# Designing an antibody against ClpS

Our target is the ATP-dependent Clp protease adapter protein ClpS: MHAPSEIRLTFNQDRPQSNEDDGSGLAVQEAKPILQAPPMYKVVLFNDDYTPMDFVVEVLETFFSLNRELATKIMLTVHTEGRAVCGLFTRDIAETKAMQVNQYARESQHPLLCEIEKDG

Our starting Fv, with heavy (HC) and light (LC) chains each numbered sequentially: VH: QVQLVQSGAEVKETGESLNISCKVSGNSFYVNHVSWVRQMPGNGLEWMGRINLQVNVQNYRPSFQGHVTISADKSTSTAYLQWRSLKASDTAMYYCARPHRLPPKKQSSEQDFNIWGQGTMVTVSS VL: EIVMTQSPLTLPVTPGAPASISCRSSQSLLILLGMNFLDWYLQKPGQSPQLLIYLADNRYSGVPDRFSGSGSGTDFTLKISRVEAEDVGVYYCMQTFGDYDFGQGTRLEIK

Backbone model:
Amino acid sequence: MHAPSEIRLTFNQDRPQSNEDDGSGLAVQEAKPILQAPPMYKVVLFNDDYTPMDFVVEVLETFFSLNRELATKIMLTVHTEGRAVCGLFTRDIAETKAMQVNQYARESQHPLLCEIEKDG
Amino acid sequence: QVQLVQSGAEVKETGESLNISCKVSGNSFYVNHVSWVRQMPGNGLEWMGRINLQVNVQNYRPSFQGHVTISADKSTSTAYLQWRSLKASDTAMYYCARPHRLPPKKQSSEQDFNIWGQGTMVTVSS
Amino acid sequence: EIVMTQSPLTLPVTPGAPASISCRSSQSLLILLGMNFLDWYLQKPGQSPQLLIYLADNRYSGVPDRFSGSGSGTDFTLKISRVEAEDVGVYYCMQTFGDYDFGQGTRLEIK
Repeated sequence: MHAPSEIRLTFNQDRPQSNEDDGSGLAVQEAKPILQAPPMYKVVLFNDDYTPMDFVVEVLETFFSLNRELATKIMLTVHTEGRAVCGLFTRDIAETKAMQVNQYARESQHPLLCEIEKDG
Repeated sequence: QVQLVQSGAEVKETGESLNISCKVSGNSFYVNHVSWVRQMPGNGLEWMGRINLQVNVQNYRPSFQGHVTISADKSTSTAYLQWRSLKASDTAMYYCARPHRLPPKKQSSEQDFNIWGQGTMVTVSS
Repeated sequence: EIVMTQSPLTLPVTPGAPASISCRSSQSLLILLGMNFLDWYLQKPGQSPQLLIYLADNRYSGVPDRFSGSGSGTDFTLKISRVEAEDVGVYYCMQTFGDYDFGQGTRLEIK
């Protein structure tokens, strides 16, 4: 949970007062530049009982620019492990990828689900 | 039934441009992508590349990239294979195809996941 | 690219006799789930290729049971238990793990 007015901080990922951890709220407002890489996000596909395996391969090739060998391996991982990471991106890109995949799947009448997860 | 219907045979001269087509007819939402396959006279089959017709994203075999252009028109469910300047070595039969699709994990309305067009013969003379 | 090598390249067969065609890949097509990413096609004279066997050993819909596939990893075989006149044509193996690669083809002939 956090504390007072600002922002600040903020922004320290390990803030003093700050931290038991939170959120925030990051009031993502205008922070000063820092020497850290931006937070990265995994784009994740989830297994389901209806989406064809070939469709998953197609999605990986199309939206993540994977060659067919790697796309096939990731599709098999989704099937065996229930989920697989398709790529690692900044938040905005990861959100766009997930949205594009989900929209494409629904237009193709498949229940395939794609979500993002913070890396770390 | 879903079918891939290709444009007719072409007789062309070296240096001419050409656009051949592959129309997805029938319930086309089951066919989101097609591949192009070349068969030179007396030779085997070569995969050239594919295109996703829904989102217009293509992938080429490296040896064909830059030599042909694969495109699509989503509104007519038609894929195209195009040359800017034909060479005699482009003489071949060209198929569009949706090769075998991996089976779903549960029942679905699958059927006929392996679909080939009738082929378009292209003859290029010097 | 995965190199697909078929043998023999020409196969003359007496009607009613069995036939066997070999296909070898330059890398394993057995990845996970026991799946071998290898298909067999027949191209009859003047026709488009038609699928016979998928995932090494599954007959496609409508394919007669005299056709069977076997093998795993890098070595695969297509067998025809009793060759009929309608089986004449060129047989191709095709890997489906990566961007498709076809074998050179085996031309089956009645002698």

Every structure and binding effect here comes from computation, not measurement.

## 1. HC Arg101 and Lys105

We assess HC arginine 101 to phenylalanine and lysine 105 to tyrosine; the binder is predicted to underperform the reference, our best design so far.

Both sit in CDR-H3. HC Phe101 extends its packing from target Asp54 to Val57 and Arg68. But HC Tyr105 merely packs, giving up the lysine's hydrogen bonds to target Asn47 and the Asp48 and Thr51 backbone. Extra packing may not repay lost polar bonds.

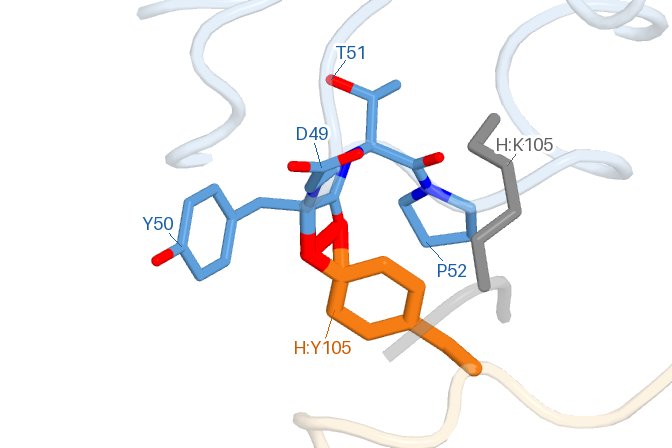
HC lysine 105 to tyrosine near target Thr51 and Pro52, old binder overlaid on the new pose, with the old side chain gray, the new orange and the target blue. Here and below, any dashes link polar atoms that lie close in one sampled model; the text counts only contacts that most of the models share.

## 2. HC Gln54 and Arg101, LC Ile31 and Leu33

Take HC glutamine 54 to lysine and arginine 101 to leucine, with LC isoleucine 31 to aspartate and leucine 33 to tyrosine. In a word, the prediction is worse.

HC Lys54 just rests on target Tyr104, as glutamine does. HC Leu101 and LC Tyr33 find hydrogen bonds, but LC Asp31 and Leu32 withdraw from target Leu76, perhaps leaving that hydrophobic side chain poorly covered.

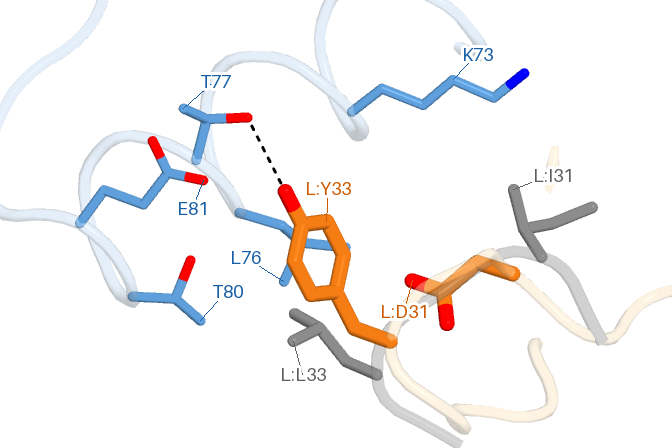
LC leucine 33 to tyrosine and isoleucine 31 to aspartate near target Leu76 and Thr77, old binder overlaid on the new pose.

## 3. HC Phe29, LC Gly98

Provided we change HC phenylalanine 29 to asparagine and LC glycine 98 to arginine, the binder's hold is expected to loosen.

HC Asn29 still meets target Gln109, while LC Arg98 finds no lasting partner. Elsewhere, HC Arg50 and Arg98 lose their salt bridges to target Glu61 and Asp54, a plausible cost.

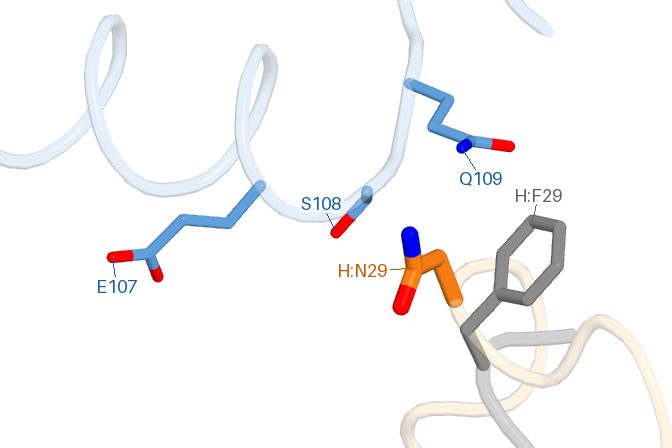
HC phenylalanine 29 to asparagine beside target Ser108 and Gln109.

## 4. HC Val55 and Leu102, LC Leu32

A note on HC valine 55 to alanine, HC leucine 102 to phenylalanine and LC leucine 32 to alanine: they weaken predicted affinity.

HC Phe102 reaches further, adding target Val57, Thr72 and Met75. The alanines, though, seem too short to keep the old packing, HC 55 against target Tyr104 and LC 32 against target Leu76.

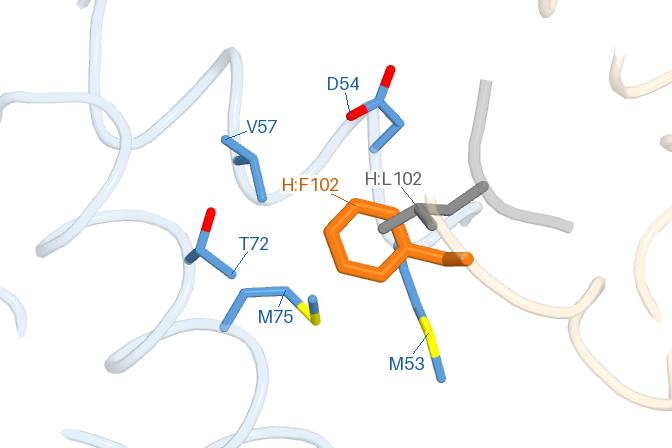
HC leucine 102 to phenylalanine among target Met53, Asp54, Val57, Thr72 and Met75.

## 5. HC Pro104, LC Ile31

We assess HC proline 104 to aspartate and LC isoleucine 31 to valine; the binder is predicted to outperform the reference.

HC Asp104 settles against target Pro52, which proline only grazes, and LC Val31 keeps target Leu76. CDR-H2 gains packing on target Thr62 and Phe63, although HC Arg98 loses its salt bridge. Freeing CDR-H3 from a proline may help it fit. Both mutations enter the reference.

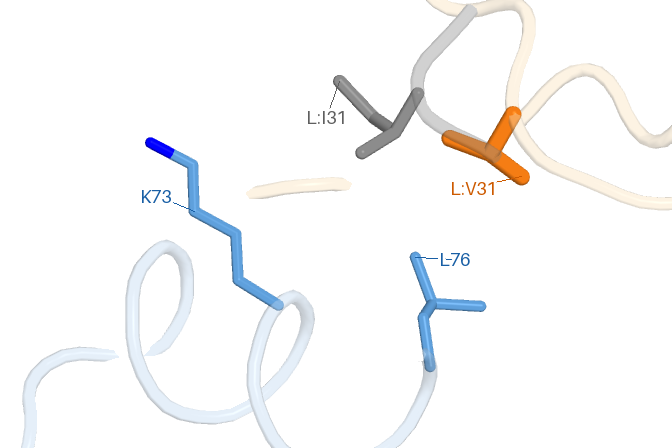
LC isoleucine 31 to valine beside target Lys73 and Leu76.

## 6. HC Asn59, LC Leu32 and Phe37

Now HC asparagine 59 to glutamine, with LC leucine 32 to phenylalanine and phenylalanine 37 to tyrosine. I'd sum up the prediction as far worse.

No reliable binding pose emerges, so we have no new contacts to read. In the reference, LC Leu32 lies against target Leu76, His79 and Thr80, and LC Phe37 against target Thr72. Larger side chains might crowd that surface.

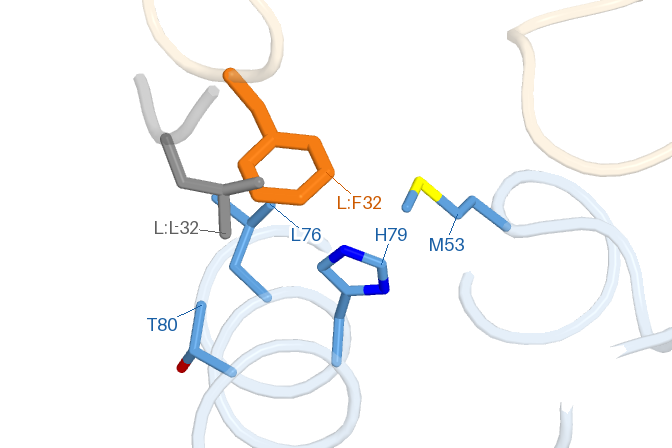
LC leucine 32 to phenylalanine, with target Leu76, His79 and Thr80.

## 7. HC His33, Gln54 and Ser108, LC Leu32

Given HC histidine 33 to phenylalanine, glutamine 54 to arginine and serine 108 to proline, plus LC leucine 32 to aspartate, the hold is expected to tighten.

In CDR-H2, HC Arg54 keeps its packing on target Tyr104 and adds a salt bridge to Glu107 and hydrogen bonds to Ser108 and the Tyr104 backbone. Its branched guanidinium group can serve several partners, which may be why it does what lysine does not. HC Phe33 spreads from target Glu58 to Glu61. HC Pro108 stays off the target, and LC Asp32 gives up the leucine's packing. All four carry forward, sharing the credit.

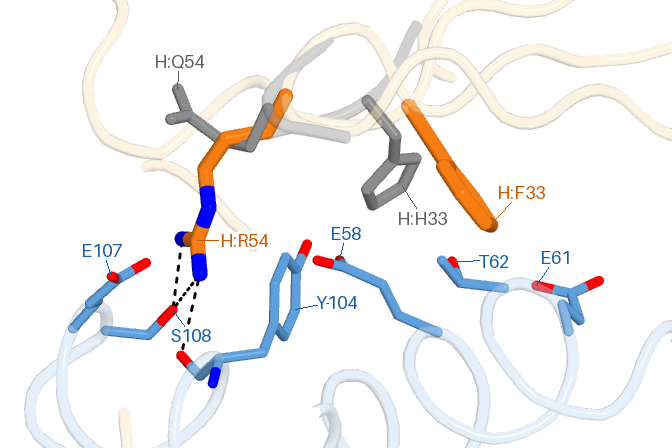
HC glutamine 54 to arginine and histidine 33 to phenylalanine, with target Glu58, Glu61, Tyr104, Glu107 and Ser108.

## 8. HC Asn32 and Val57

A note on HC asparagine 32 to phenylalanine and valine 57 to asparagine: predicted affinity falls.

HC Asn57 keeps contact with target Thr62. HC Phe32, however, cannot make the asparagine's hydrogen bonds to target Glu58 and Tyr104, and hardly packs in return. A ring may be too bulky here.

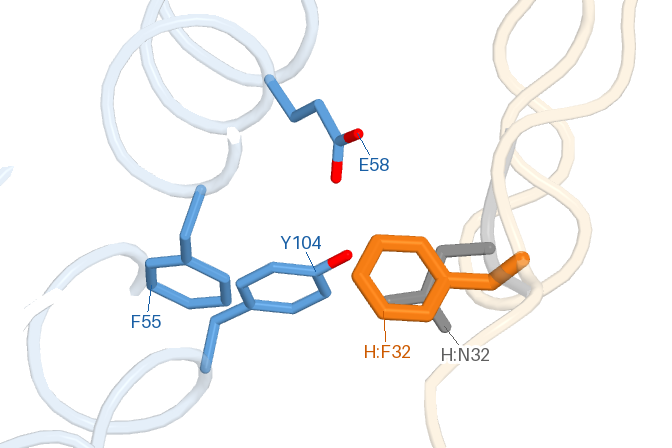
HC asparagine 32 to phenylalanine near target Phe55, Glu58 and Tyr104.

## 9. HC Asp104 and Gln107

We assess HC aspartate 104 to valine and glutamine 107 to methionine; the binder is predicted to underperform the reference.

In the reference, HC Asp104 hydrogen-bonds to the target's Met53 backbone. Valine, with no polar side chain, keeps only the packing on target Pro52, and HC Met107 makes no lasting contact. The missing bond is a likely cost.

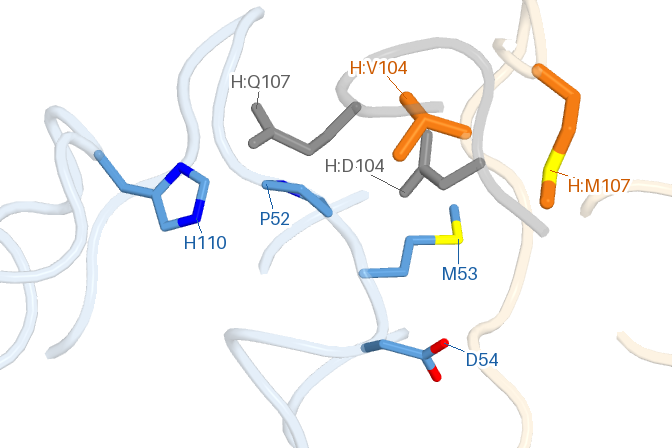
HC aspartate 104 to valine and glutamine 107 to methionine near target Pro52 and Met53.

## 10. HC Asn32 and Ser109, LC Gly98

Take HC asparagine 32 to glycine and serine 109 to glutamine, with LC glycine 98 to aspartate. In a word, the prediction is better.

The pose shifts. In CDR-L3, LC Asp98 hydrogen-bonds to target Asn67, where glycine has no such grip. HC Gly32 gives up the asparagine's bonds, yet HC Phe33, Asn52 and Val55 gain packing on target Thr62, Tyr104 and Phe63, respectively. So room at HC 32 may matter more than those bonds. HC Gln109 stays clear of the target. All three enter the reference.

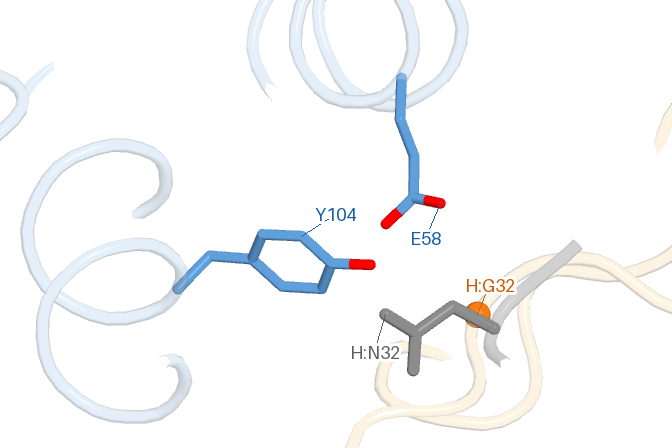
HC asparagine 32 to glycine near target Glu58 and Tyr104.

## 11. HC Val55, Val57, Leu102 and Phe113

Provided we change HC valine 55 to serine, valine 57 to threonine, leucine 102 to isoleucine and phenylalanine 113 to tyrosine, the hold is expected to loosen sharply.

The polar replacements for the valines scarcely reach target Thr62, Phe63 and Tyr104, suggesting this patch prefers nonpolar partners. HC Ile102 trades packing on target Asp54 for a backbone hydrogen bond, and HC Tyr113 remains peripheral.

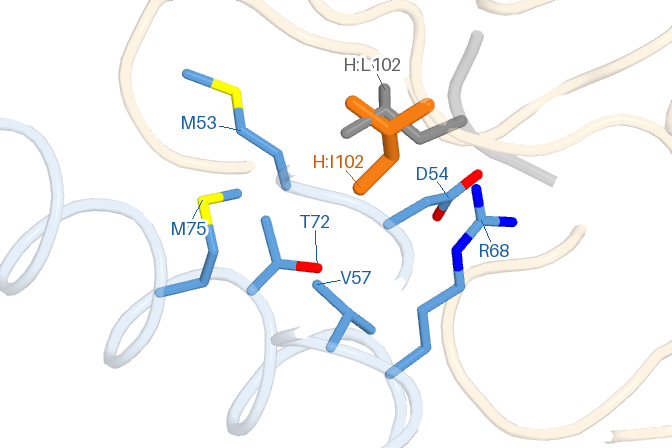
HC leucine 102 to isoleucine near target Met53, Asp54 and Val57.

## 12. HC Phe33 and Asp104, LC Asp32

A note on HC phenylalanine 33 to asparagine, HC aspartate 104 to glycine and LC aspartate 32 to glutamate: they greatly weaken predicted affinity.

The ring at HC 33 spans target Glu58, Glu61 and Thr62, while the smaller asparagine reaches only Glu58. HC Gly104 loses the bond to the target's Met53 backbone. LC Glu32 slips from target Leu76, which aspartate touches in the reference pose. Each loss could contribute.

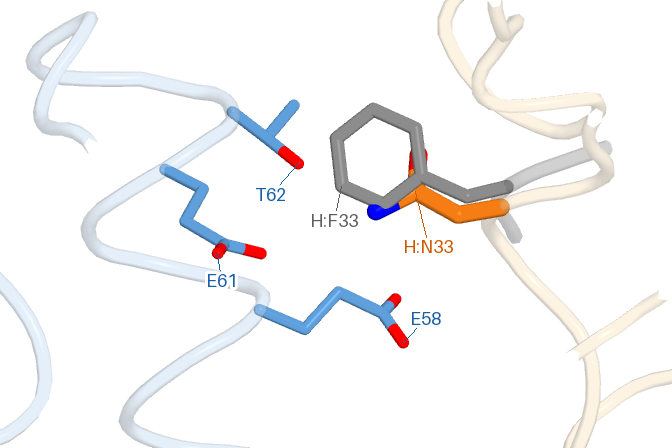
HC phenylalanine 33 to asparagine beside target Glu58, Glu61 and Thr62.

## 13. HC Leu102, Asp104 and Lys106, LC Asp98

We assess HC leucine 102 to glutamate, aspartate 104 to glutamate and lysine 106 to threonine, with LC aspartate 98 to tyrosine; the binder is predicted to underperform the reference.

The pose moves and both glutamates disengage, perhaps repelled by target Asp54. HC Thr106 pairs backbones with target Met53, and LC Tyr98 hydrogen-bonds to target Glu69 instead of Asn67. These new bonds apparently fail to compensate.

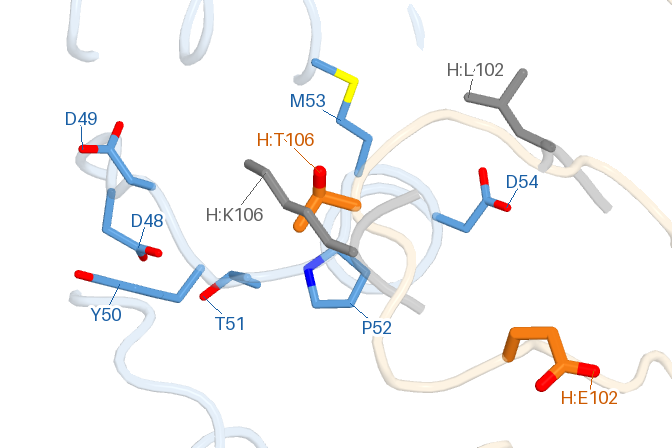
HC lysine 106 to threonine and leucine 102 to glutamate near target Tyr50, Met53 and Asp54.

## 14. HC Phe33, Arg50 and Phe113, LC Thr96

Now HC phenylalanine 33 to lysine, arginine 50 to glycine and phenylalanine 113 to arginine, with LC threonine 96 to aspartate. I'd sum up the prediction as far worse.

HC Lys33 takes over the salt bridge to target Glu61 from HC Arg50, but the ring's packing disappears. LC Asp96 pairs with target Arg68, while HC Arg101 loses its bridge to target Asp54. HC Arg113 remains peripheral. New charge pairs seem a poor trade for the old arrangement.

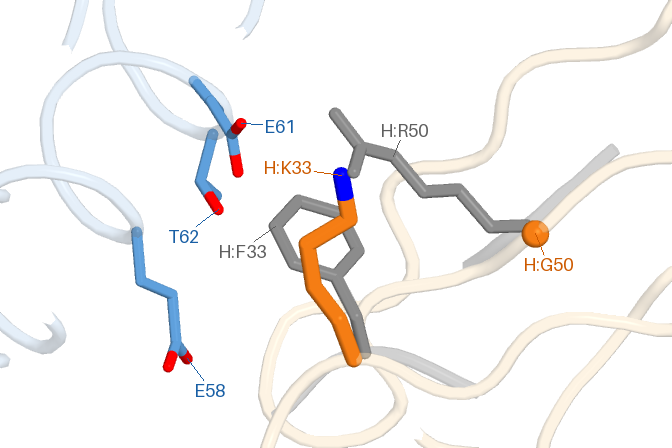
HC phenylalanine 33 to lysine and arginine 50 to glycine near target Glu58, Glu61 and Thr62.

## 15. HC Tyr30, Gly32, Phe33 and Leu102

Given HC tyrosine 30 to valine, glycine 32 to lysine, phenylalanine 33 to tyrosine and leucine 102 to phenylalanine, the hold is expected to loosen drastically.

The pose is too uncertain for contacts to explain this. Valine cannot keep HC Tyr30's hydrogen bond to target Gln109, and lysine may fill the room that glycine leaves, but I am only inferring.

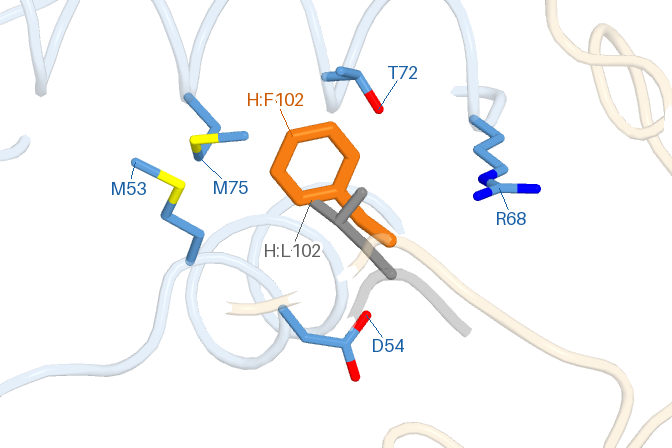
HC leucine 102 to phenylalanine, with target Met53, Asp54 and Arg68.

## 16. HC Tyr30, Arg50, Arg101 and Asp104

A note on HC tyrosine 30 to histidine, arginine 50 to glutamine, arginine 101 to alanine and aspartate 104 to proline: predicted affinity drops steeply.

The pose shifts, and none of the new residues holds on. Gone are the arginines' salt bridges to target Asp54 and Glu61, along with the hydrogen bonds to target Gln109 and the Met53 backbone. This acidic helix probably needs its positive partners.

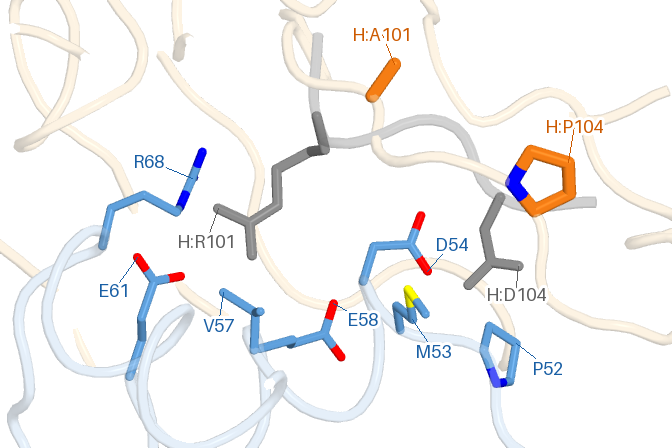
HC arginine 101 to alanine and aspartate 104 to proline near target Met53, Asp54 and Glu61.

## 17. HC Tyr30, LC Thr96

We assess HC tyrosine 30 to threonine and LC threonine 96 to aspartate; the binder is predicted to underperform the reference.

LC Asp96 replaces threonine's hydrogen bond and packing on target Arg68 with a salt bridge. HC Thr30, meanwhile, loses target Ser108 and Gln109, presumably lacking tyrosine's reach.

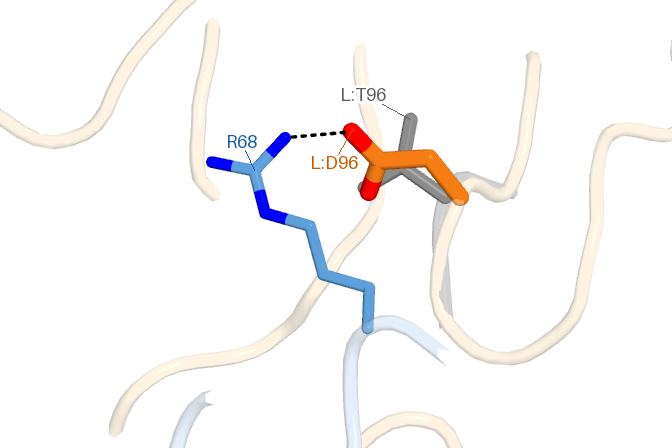
LC threonine 96 to aspartate beside target Arg68.

## What ClpS asks of a binder

Our best is design 10, which includes the mutations from designs 5 and 7 and is predicted to bind far better than the start: VH: QVQLVQSGAEVKETGESLNISCKVSGNSFYVGFVSWVRQMPGNGLEWMGRINLRVNVQNYRPSFQGHVTISADKSTSTAYLQWRSLKASDTAMYYCARPHRLPDKKQPQEQDFNIWGQGTMVTVSS VL: EIVMTQSPLTLPVTPGAPASISCRSSQSLLVDLGMNFLDWYLQKPGQSPQLLIYLADNRYSGVPDRFSGSGSGTDFTLKISRVEAEDVGVYYCMQTFDDYDFGQGTRLEIK

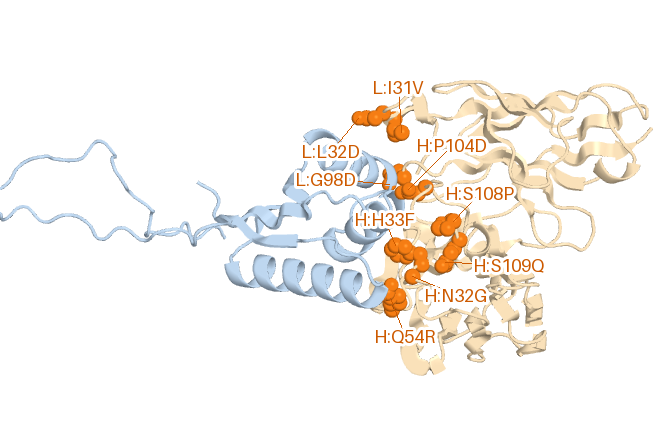
The final complex, target pale blue and binder pale orange, with side chains that differ from the start as orange spheres.

Mutations always arrive in groups here, so each position's role is an inference. The predictions favor arginines at HC 50 and 101 facing target Asp54 and Glu61, and at HC 54 facing target Glu107. They favor nonpolar packing from HC Phe33, Val55 and Val57 across target Glu58, Thr62, Phe63 and Tyr104, with HC Leu102 against target Asp54 and a tiny residue at HC 32.

Around that core, they favor hydrogen bonds from HC Tyr30 to target Gln109, HC Asn52 to target Thr62 and Tyr104, HC Asp104 to the target's Met53 backbone, LC Thr96 to target Arg68 and LC Asp98 to target Asn67. CDR-L1 stays against target Leu76.

They disfavor bulk at HC 32, small or polar replacements for the CDR-H2 valines, removing those arginines, and trading established contacts for a new charge pair.